# Designing a minibinder for a bacterial universal stress protein

The target is a bacterial universal stress protein with this sequence: MYKTILVPVDILEEDLTNKAIDSALKIARETGAKLHFLHVLPISSAIINAYALGYMEIKDKATIKAEHNLKVLVDSIDLPIDHISYSIAFGSPRDEITATANEIDADLIVIGSRRPNITTHLLGSNSSGVVRYAKTSVLVVR

The starting binder: MELLADPGGPVYLYLDDENGEVIIRFRTKGGRIQVYRFRPRDLYDPKVLRKILKLADPESAKIIRILLRKARKYLERKKQ

Backbone model:
């Protein structure tokens, strides 16, 4: 049924457990679906313009940390290496999650529920916005 | 083990033939940083190239084509 699962993650958060990742892994193992992990950085228009013109430095601390943490996550997952991918987007979580799903032809988005933490964009109002505007199935993991 | 990259740019290819891993990082048309991982032999699969080029912005696509040619030449020399 599912071929490509998009899993938005807050990879800079120190939460110990992520039920959305665990649920996506179970589905991928059972169906053979590929997983794509996405982290969305909130970024100013000045930085977005520099990035669009190709001037964005790899040295931005948040981007470097997100890329590192995403690689650590995907290295820990026991799936074929060509079945896991990841990306970093810049903008609002709702818009970038739905745009990424369209860009990679995802057919399922697995997203976690809101928790009180330092990052609220992926869980509360962002998850309801993803459900409303996504053209794919959305699994909200509580 | 060989890093085939434009240092400091948004595009690189990392080839570790001994560990069976290829990492390709590029900027998408949507402005995202995309990372894919492949087996070295997947670099010869035209479906893999089409998948990457469908997403890559035009500048990344030009660099990726160059890096893929270099990676394939490296793999062919290692077979000899």
């Amino acid at each position: 049924m599912y071929k490509t699962i998009l899993v938005p993650v807050d990879i800079l958060e120190e939460d110990l457990t992520n039920k959305a990742i665990d649920s996506a892994l179970k589905i991928a193992r059972e169906t053979g679906a590929k997983l794509h992990f996405l982290h969305v950085l909130p970024i100013s228009s000045a930085i977005i313009n520099a990035y669009a013109l190709g001037y964005m430095e790899i040295k931005d601390k948040a981007t470097i940390k997100a890329e590192h943490n995403l690689k650590v996550l995907v290295d820990s997952i026991d799936l074929p290496i060509d079945h896991i991918s990841y990306s970093i987007a810049f903008g609002s979580p709702r818009d970038e999650i739905t745009a990424t799903a369209n860009e990679i032809d995802a057919d399922l988005i697995v997203i976690g529920s809101r928790r009180p933490n330092i990052t609220t964009h992926l869980l509360g109002s962002n998850s309801s916005g993803v459900v409303r505007y996504a053209k794919t199935s959305v699994l909200v993991v509580r | 083990m060989e890093l085939l990259a434009d240092p400091g740019g948004p595009v690189y290819l990392y080839l570790d033939d001994e560990n069976g891993e290829v990492i390709i990082r590029f900027r998408t048309k949507g402005g995202r940083i995309q990372v894919y991982r492949f087996r070295p032999r997947d670099l010869y699969d035209p479906k893999v190239l089409r998948k990457i080029l469908k997403l890559a912005d035009p500048e990344s696509a030009k660099i990726i084509r160059i890096l893929l040619r270099k990676a394939r030449k490296y793999l062919e020399r290692k077979k000899q």

All structures and outcomes here are computed predictions rather than laboratory measurements.

## 1. V35Q + D42G

Binder V35, on strand 4, lay against target Y86 and paired with its backbone. Binder D42, in helix 1, sat near the like-charged target D82.

The modelled interface deteriorated, and the starting sequence remained the working design. The candidate had no reliable placement on the target. Valine favors strands and glycine destabilizes helices, so either mutation could have been responsible.

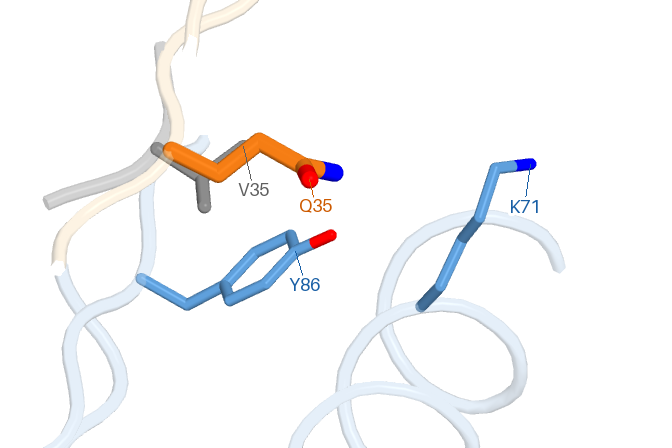
V35Q near target K71 and Y86, overlaid on the earlier pose, with the old side chain gray, the new one orange and target residues blue. These views use one predicted model apiece and draw its polar contacts as dashes; the text goes by what most predictions agree on, which may be fewer bonds.

## 2. P10Q + Q34F

Binder loop residue P10 had no consistent target contact, while Q34, on strand 4, rested on target H36 and S87.

Predicted affinity was higher, and both mutations were kept. F34 held those contacts and also reached target I104, while Q10 stayed off the interface. Extra hydrophobic burial at 34 is the likelier explanation.

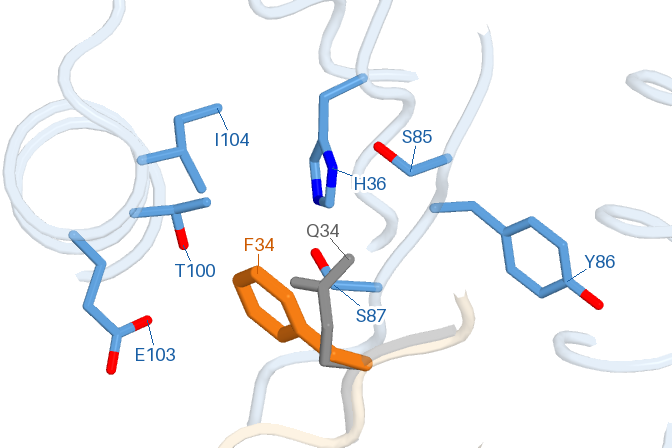
Q34F among target H36, S87 and I104.

## 3. E21R + R32L

Binder E21, on strand 3, was close to the acidic target D75. R32, on strand 4, formed salt bridges with target E96 and E103 and hydrogen-bonded to T100.

This was a far poorer predicted binder, with no dependable pose. Leucine cannot make those polar bonds, which may explain the loss, though E21R could have contributed.

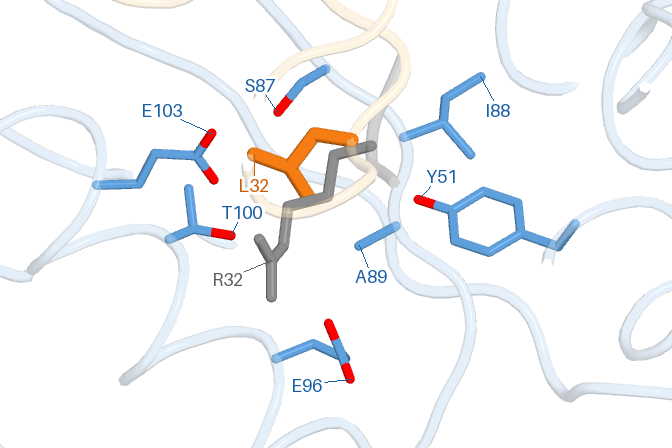
R32L near target E96, T100 and E103.

## 4. T28N + R32H + F34S

Binder T28, on strand 3, hydrogen-bonded to target E103. R32 bridged the target's E96 and E103, and F34 covered its H36, S87 and I104.

Predicted affinity was lower. N28 kept its hydrogen bond, but H32 offered hydrogen bonds to target E96 and T100 without salt bridges, and S34 only grazed the surface. Losing both charge and bulk probably hurt.

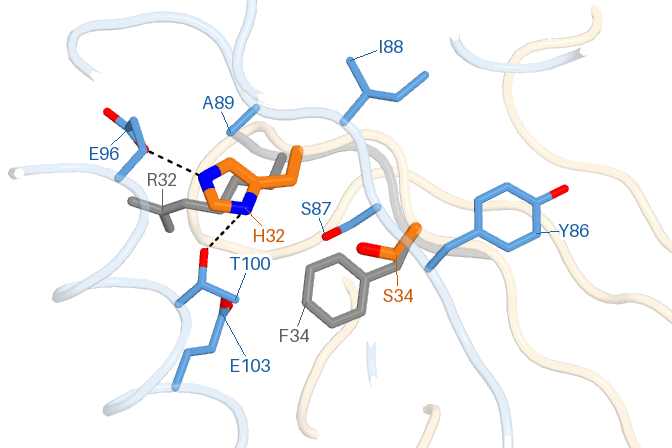
R32H and F34S with target S87, E96, T100 and E103.

## 5. D42Q + K73R

Binder D42 still faced target D82, and K73, in helix 3, had no regular contact with the target.

The modelled interface improved, making this the working design. Q42 lay against D82 and hydrogen-bonded to it, while R73 remained uninvolved. A neutral amide likely turned repulsion into attraction. Removing the charge had not sufficed when glycine accompanied V35Q.

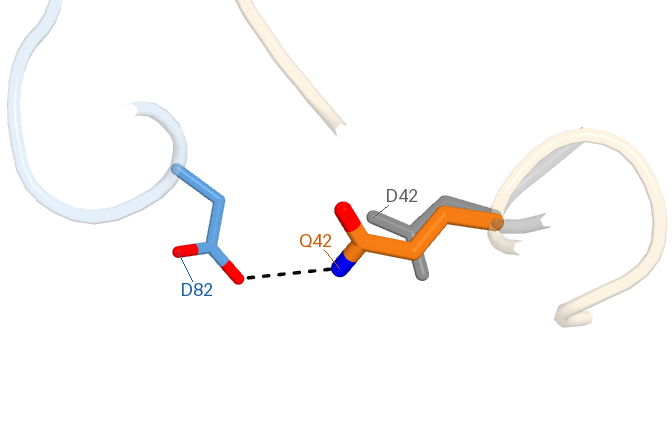
D42Q beside target D82.

## 6. T28S + G30R + K54R

Binder T28 and the backbone of loop residue G30 both hydrogen-bonded to target E103. K54, in helix 2, made no lasting contact.

The candidate was a better predicted binder, and all three mutations were carried forward. R30 formed salt bridges with target E96 and E103, and R54 with D105, while S28 barely reached E103. Binder R32 traded its bonds to T100 and E103 for one to the target's F90 backbone. Added positive charge plausibly suited this acidic patch.

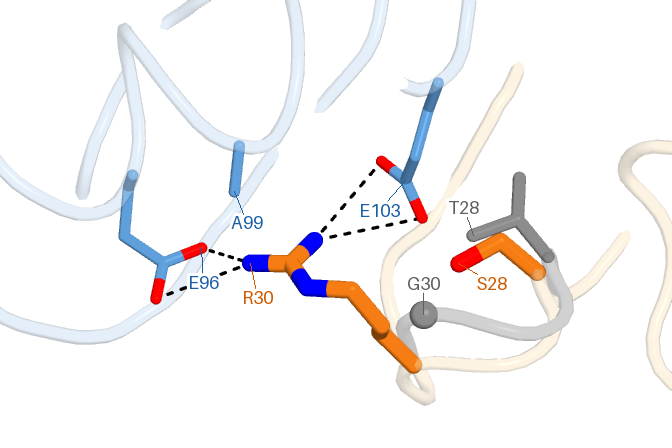
G30R and T28S near target E96, A99 and E103.

## 7. I23A + R30I + V35I

Binder I23, on strand 3, brushed target K71. R30 bridged target E96 and E103, and V35 paired with target Y86.

Predicted affinity fell. I35 preserved the pairing and added contact with target E67, but A23 lost touch and I30 merely leaned on E103. The missing salt bridges are a likely cause, although trimming I23 might also have loosened the binder's fold.

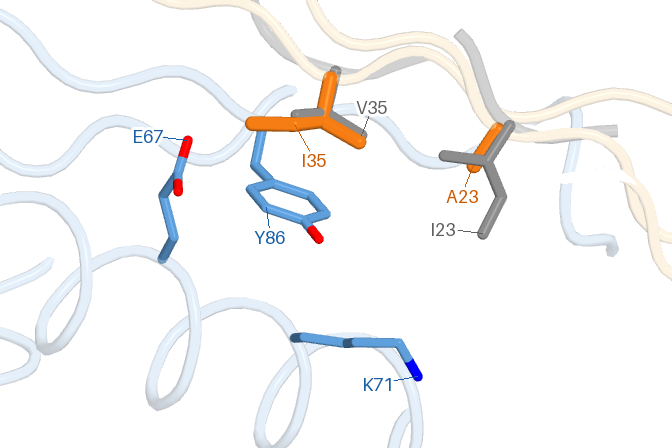
V35I and I23A with target E67, K71 and Y86.

## 8. R25E + F38Y

Binder R25, on strand 3, made a salt bridge with target E67. F38, on strand 4, only skimmed target I81 and D82.

The modelled interface deteriorated sharply, leaving no trustworthy pose. Reversing the charge at 25 would set one acid against another, and the tyrosine hydroxyl may have been a separate problem.

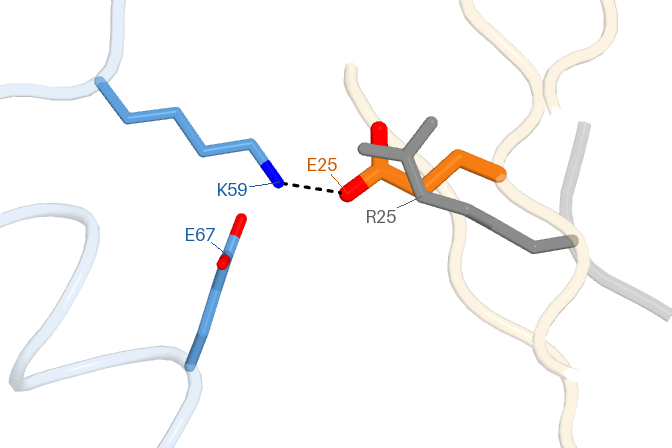
R25E near target K59 and E67.

## 9. R32K + F38L

Binder R32 lay along target I88 and A89, bonding to E96 and the F90 backbone. F38 was at the interface's margin.

Predicted affinity was essentially unchanged, so the working design stood. K32 made salt bridges with target E96 and E103 and a hydrogen bond to T100, while L38 stayed peripheral. Binder Q42 lost its bond to target D82. Keeping the positive charge apparently made lysine an adequate substitute.

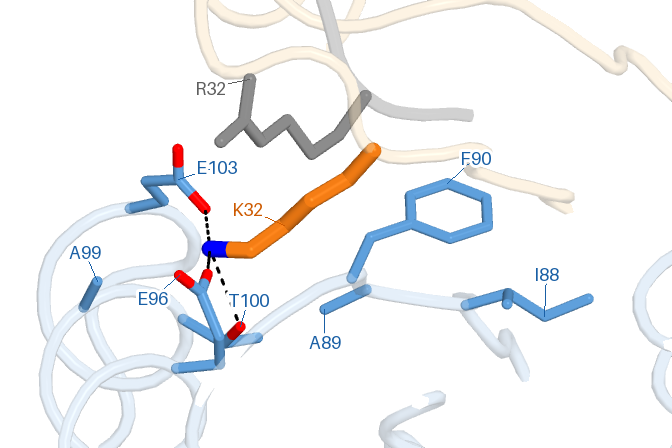
R32K with target A89, E96, T100 and E103.

## 10. R30Y + L55H

Binder R30 paired with target E96 and E103, and L55, in helix 2, rested against E103.

The result was a poorer predicted binder. H55 hydrogen-bonded to the target's E103 backbone and touched I104, but Y30 made no salt bridges. As with isoleucine, an uncharged side chain at 30 seemed a weaker match for these acids.

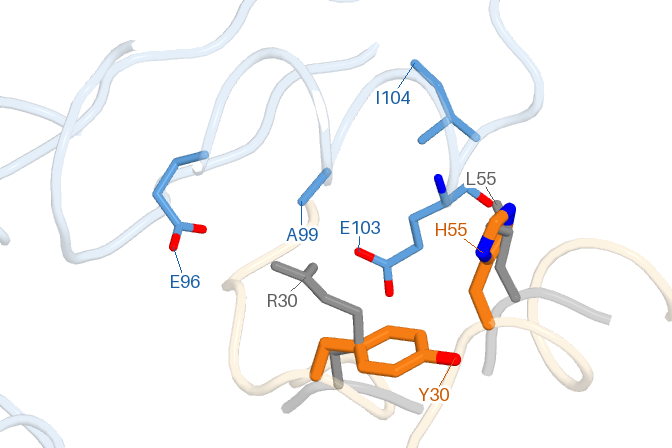
R30Y and L55H near target E96, E103 and I104.

## 11. I33L + F38V

Binder I33, on strand 4, shared backbone hydrogen bonding with target I88. F38 lightly touched target I81 and D82.

Predicted affinity was much lower. Both replacements retained those contacts, although binder R30 lost its salt bridge to target E103. The contacts hardly explain so large a drop. Leucine's weaker preference for strands, or a cavity left by the smaller valine, might.

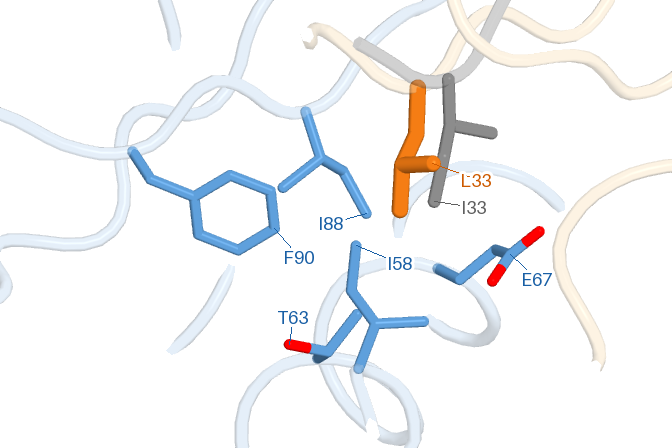
I33L with target I58, I88 and F90.

## 12. G8S + E21L

Binder loop residue G8 had no stable target contact. E21 lay against target I81, with its negative charge near D75.

The modelled interface improved, and both mutations joined the working design. S8 stayed clear of the target and L21 only brushed I81, so the gain probably came from relieving repulsion. Arginine had also removed that negative charge, but R32L may have masked any benefit.

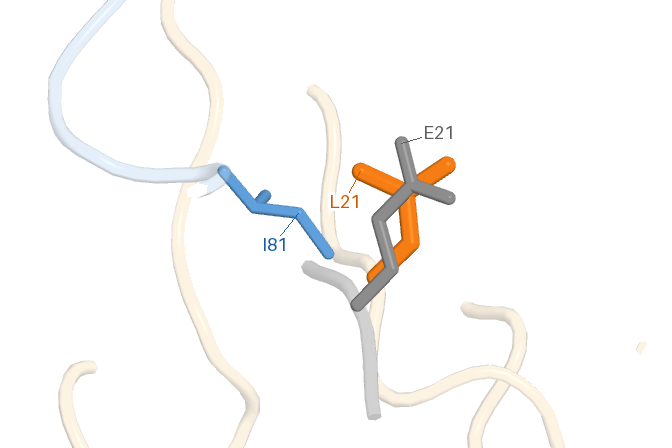
E21L beside target I81.

## 13. R25E + K51E

Binder R25 held its salt bridge to target E67, while K51, in helix 2, had no persistent contact.

Predicted affinity dropped. E25 sat near the like-charged E67, E51 remained off the interface, and the binder shifted. Two setbacks with different partner mutations suggest that R25E itself was harmful.

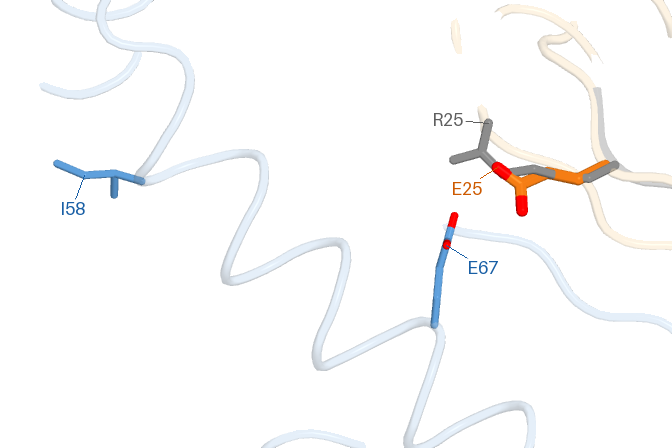
R25E near target I58 and E67.

## 14. R32K + F38L

This pair returned on the updated working design, where binder R32 still engaged target I88, A89, F90 and E96, and F38 grazed target I81 and D82.

Predicted binding again held level, and neither mutation was adopted. K32 bonded to target E96, T100 and E103, L38 made little contact, and binder Q42 again lost its hydrogen bond. Charge at 32 appeared to matter more than the exact bonding pattern.

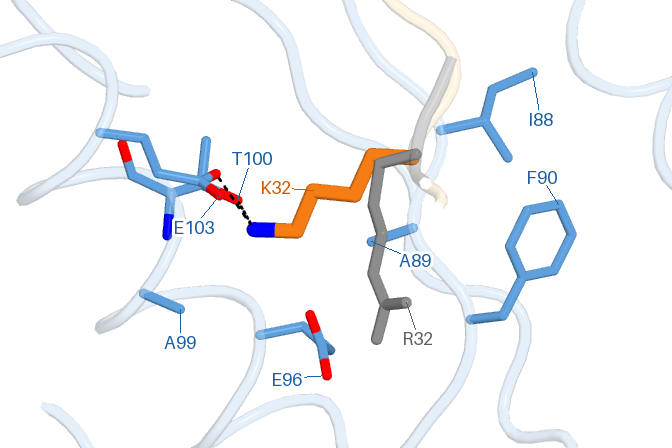
R32K among target E96, T100 and E103.

## 15. R32S + R37P

Binder R32 reached target E96 and F90. R37, on strand 4, lay on target V74 and I81, bonded to the V74 backbone and formed a salt bridge with D75.

This made a poorer predicted binder. S32 touched only target A89, and P37 settled against I84 and S85. Both positions lost their salt bridges, and proline may also have distorted the strand.

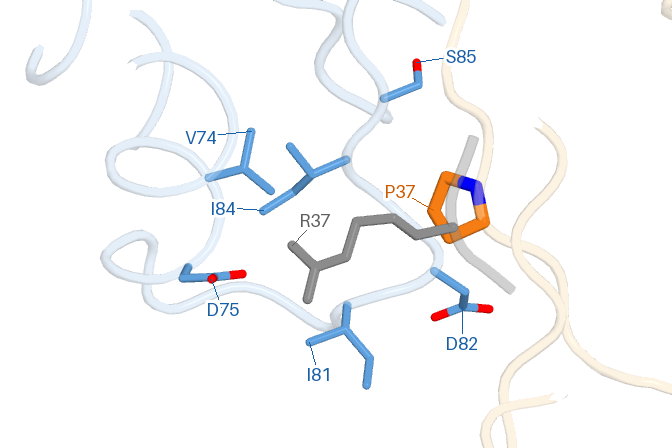
R37P with target V74, D75, I84 and S85.

## 16. R25Y + R32E

Binder R25 and R32 were paired with target E67 and E96, respectively.

The modelled interface deteriorated. The pose moved, with Y25 hydrogen-bonding to E67 and E32 reaching target T100 at the price of sitting near E96 and E103. Repulsion and lost salt bridges likely outweighed these hydrogen bonds.

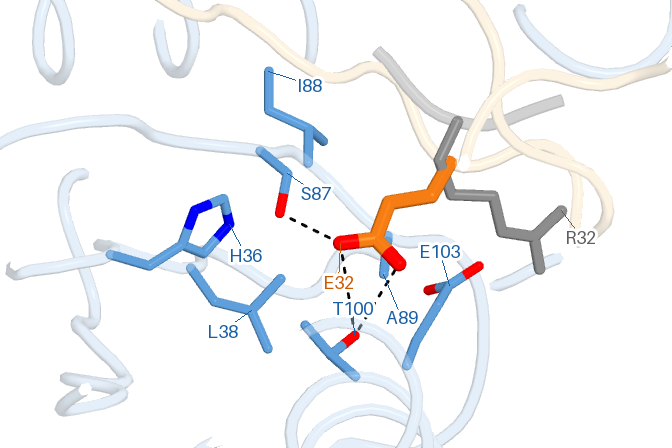
R32E near target A89, T100 and E103.

## 17. I33V + R39D + Q42H

Binder I33 paired with target I88 and, in this working design, also touched I58. Loop residue R39 skimmed target I81, and Q42 hydrogen-bonded to target D82.

Predicted affinity fell steeply. H42 kept the hydrogen bond and V33 the backbone pairing, but the I58 contact vanished and D39 brought an acid near D82. Either could have contributed. Valine favors strands, so if position 33 was responsible, side-chain fit probably mattered.

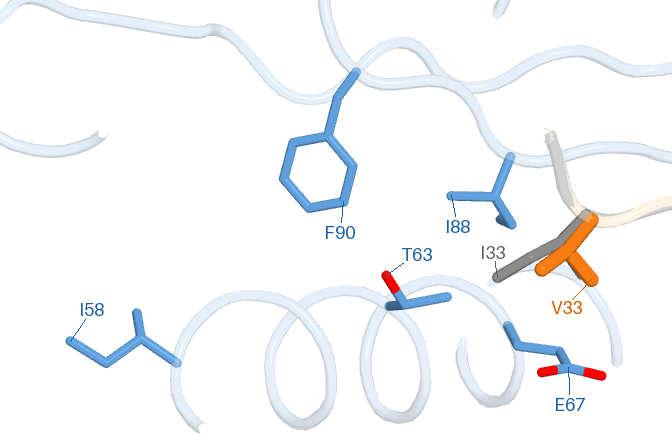
I33V with target I58, I88 and F90.

## 18. I33L + L55M

Binder I33 contacted target I58 and I88, and L55 leaned on target E103.

The candidate was a much poorer predicted binder. L33 kept the backbone pairing but lost I58, M55 scarcely touched target E103 and I104, and binder R30 lost its bridge to E103. Every replacement of I33 had accompanied a large decline, suggesting a need for isoleucine's particular shape, though none was tested alone.

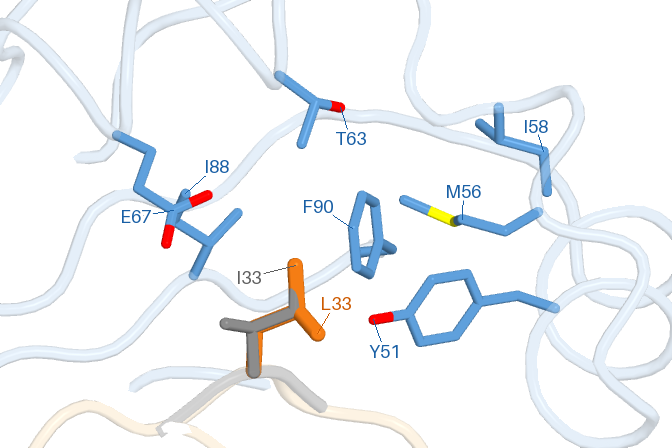
I33L near target I58, I88 and F90.

## 19. F34M + L55I

Binder F34 covered target H36, S87 and I104, while L55 sat against target E103.

Predicted affinity was about the same, and the working design was retained. I55 kept its contact, but M34 touched only S87. Since serine had been part of a poorer candidate, hydrophobic bulk at 34 may matter more than an aromatic ring.

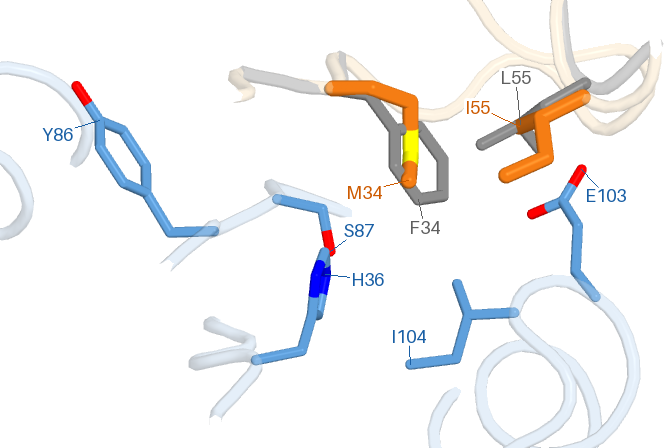
F34M and L55I with target H36, S87, E103 and I104.

## The final design

Candidate 12 was the best overall, carrying G8S + P10Q + E21L + T28S + G30R + Q34F + D42Q + K54R + K73R. It was a far better predicted binder than the start, with a confidently modelled interface.

Its sequence: MELLADPSGQVYLYLDDENGLVIIRFRSKRGRIFVYRFRPRQLYDPKVLRKILRLADPESAKIIRILLRKARRYLERKKQ

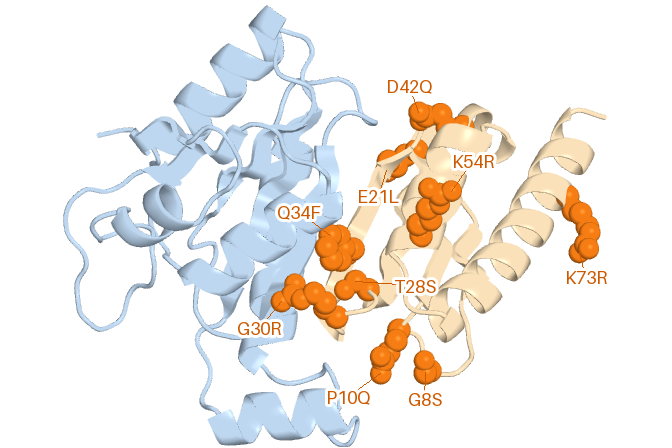
The final complex, with the target pale blue, the binder pale orange and side chains that differ from the start as orange spheres.

## What this target wants from a binder

The predictions favor a binder strand paired with the target's own, with binder positions 33 and 35 bonding to the backbones of target I88 and Y86. They favor isoleucine at 33, valine at 35 and a large hydrophobic side chain at 34, over target S87. At the edge, leucine or isoleucine at binder 55 rests on target E103.

Around that strand, the models prefer positive charge facing the target's acids: binder R25 for E67, R30 for E96 and E103, arginine or lysine at 32 for E96, and R37 for D75. Neutral side chains were favored over acids at binder 21 and 42, with glutamine at 42 hydrogen-bonding to target D82.

Although mutations were always tested in combination, the predictions argue against acids facing acids, uncharged replacements for the salt-bridging arginines, proline in the pairing strand, and even conservative substitutions of binder I33.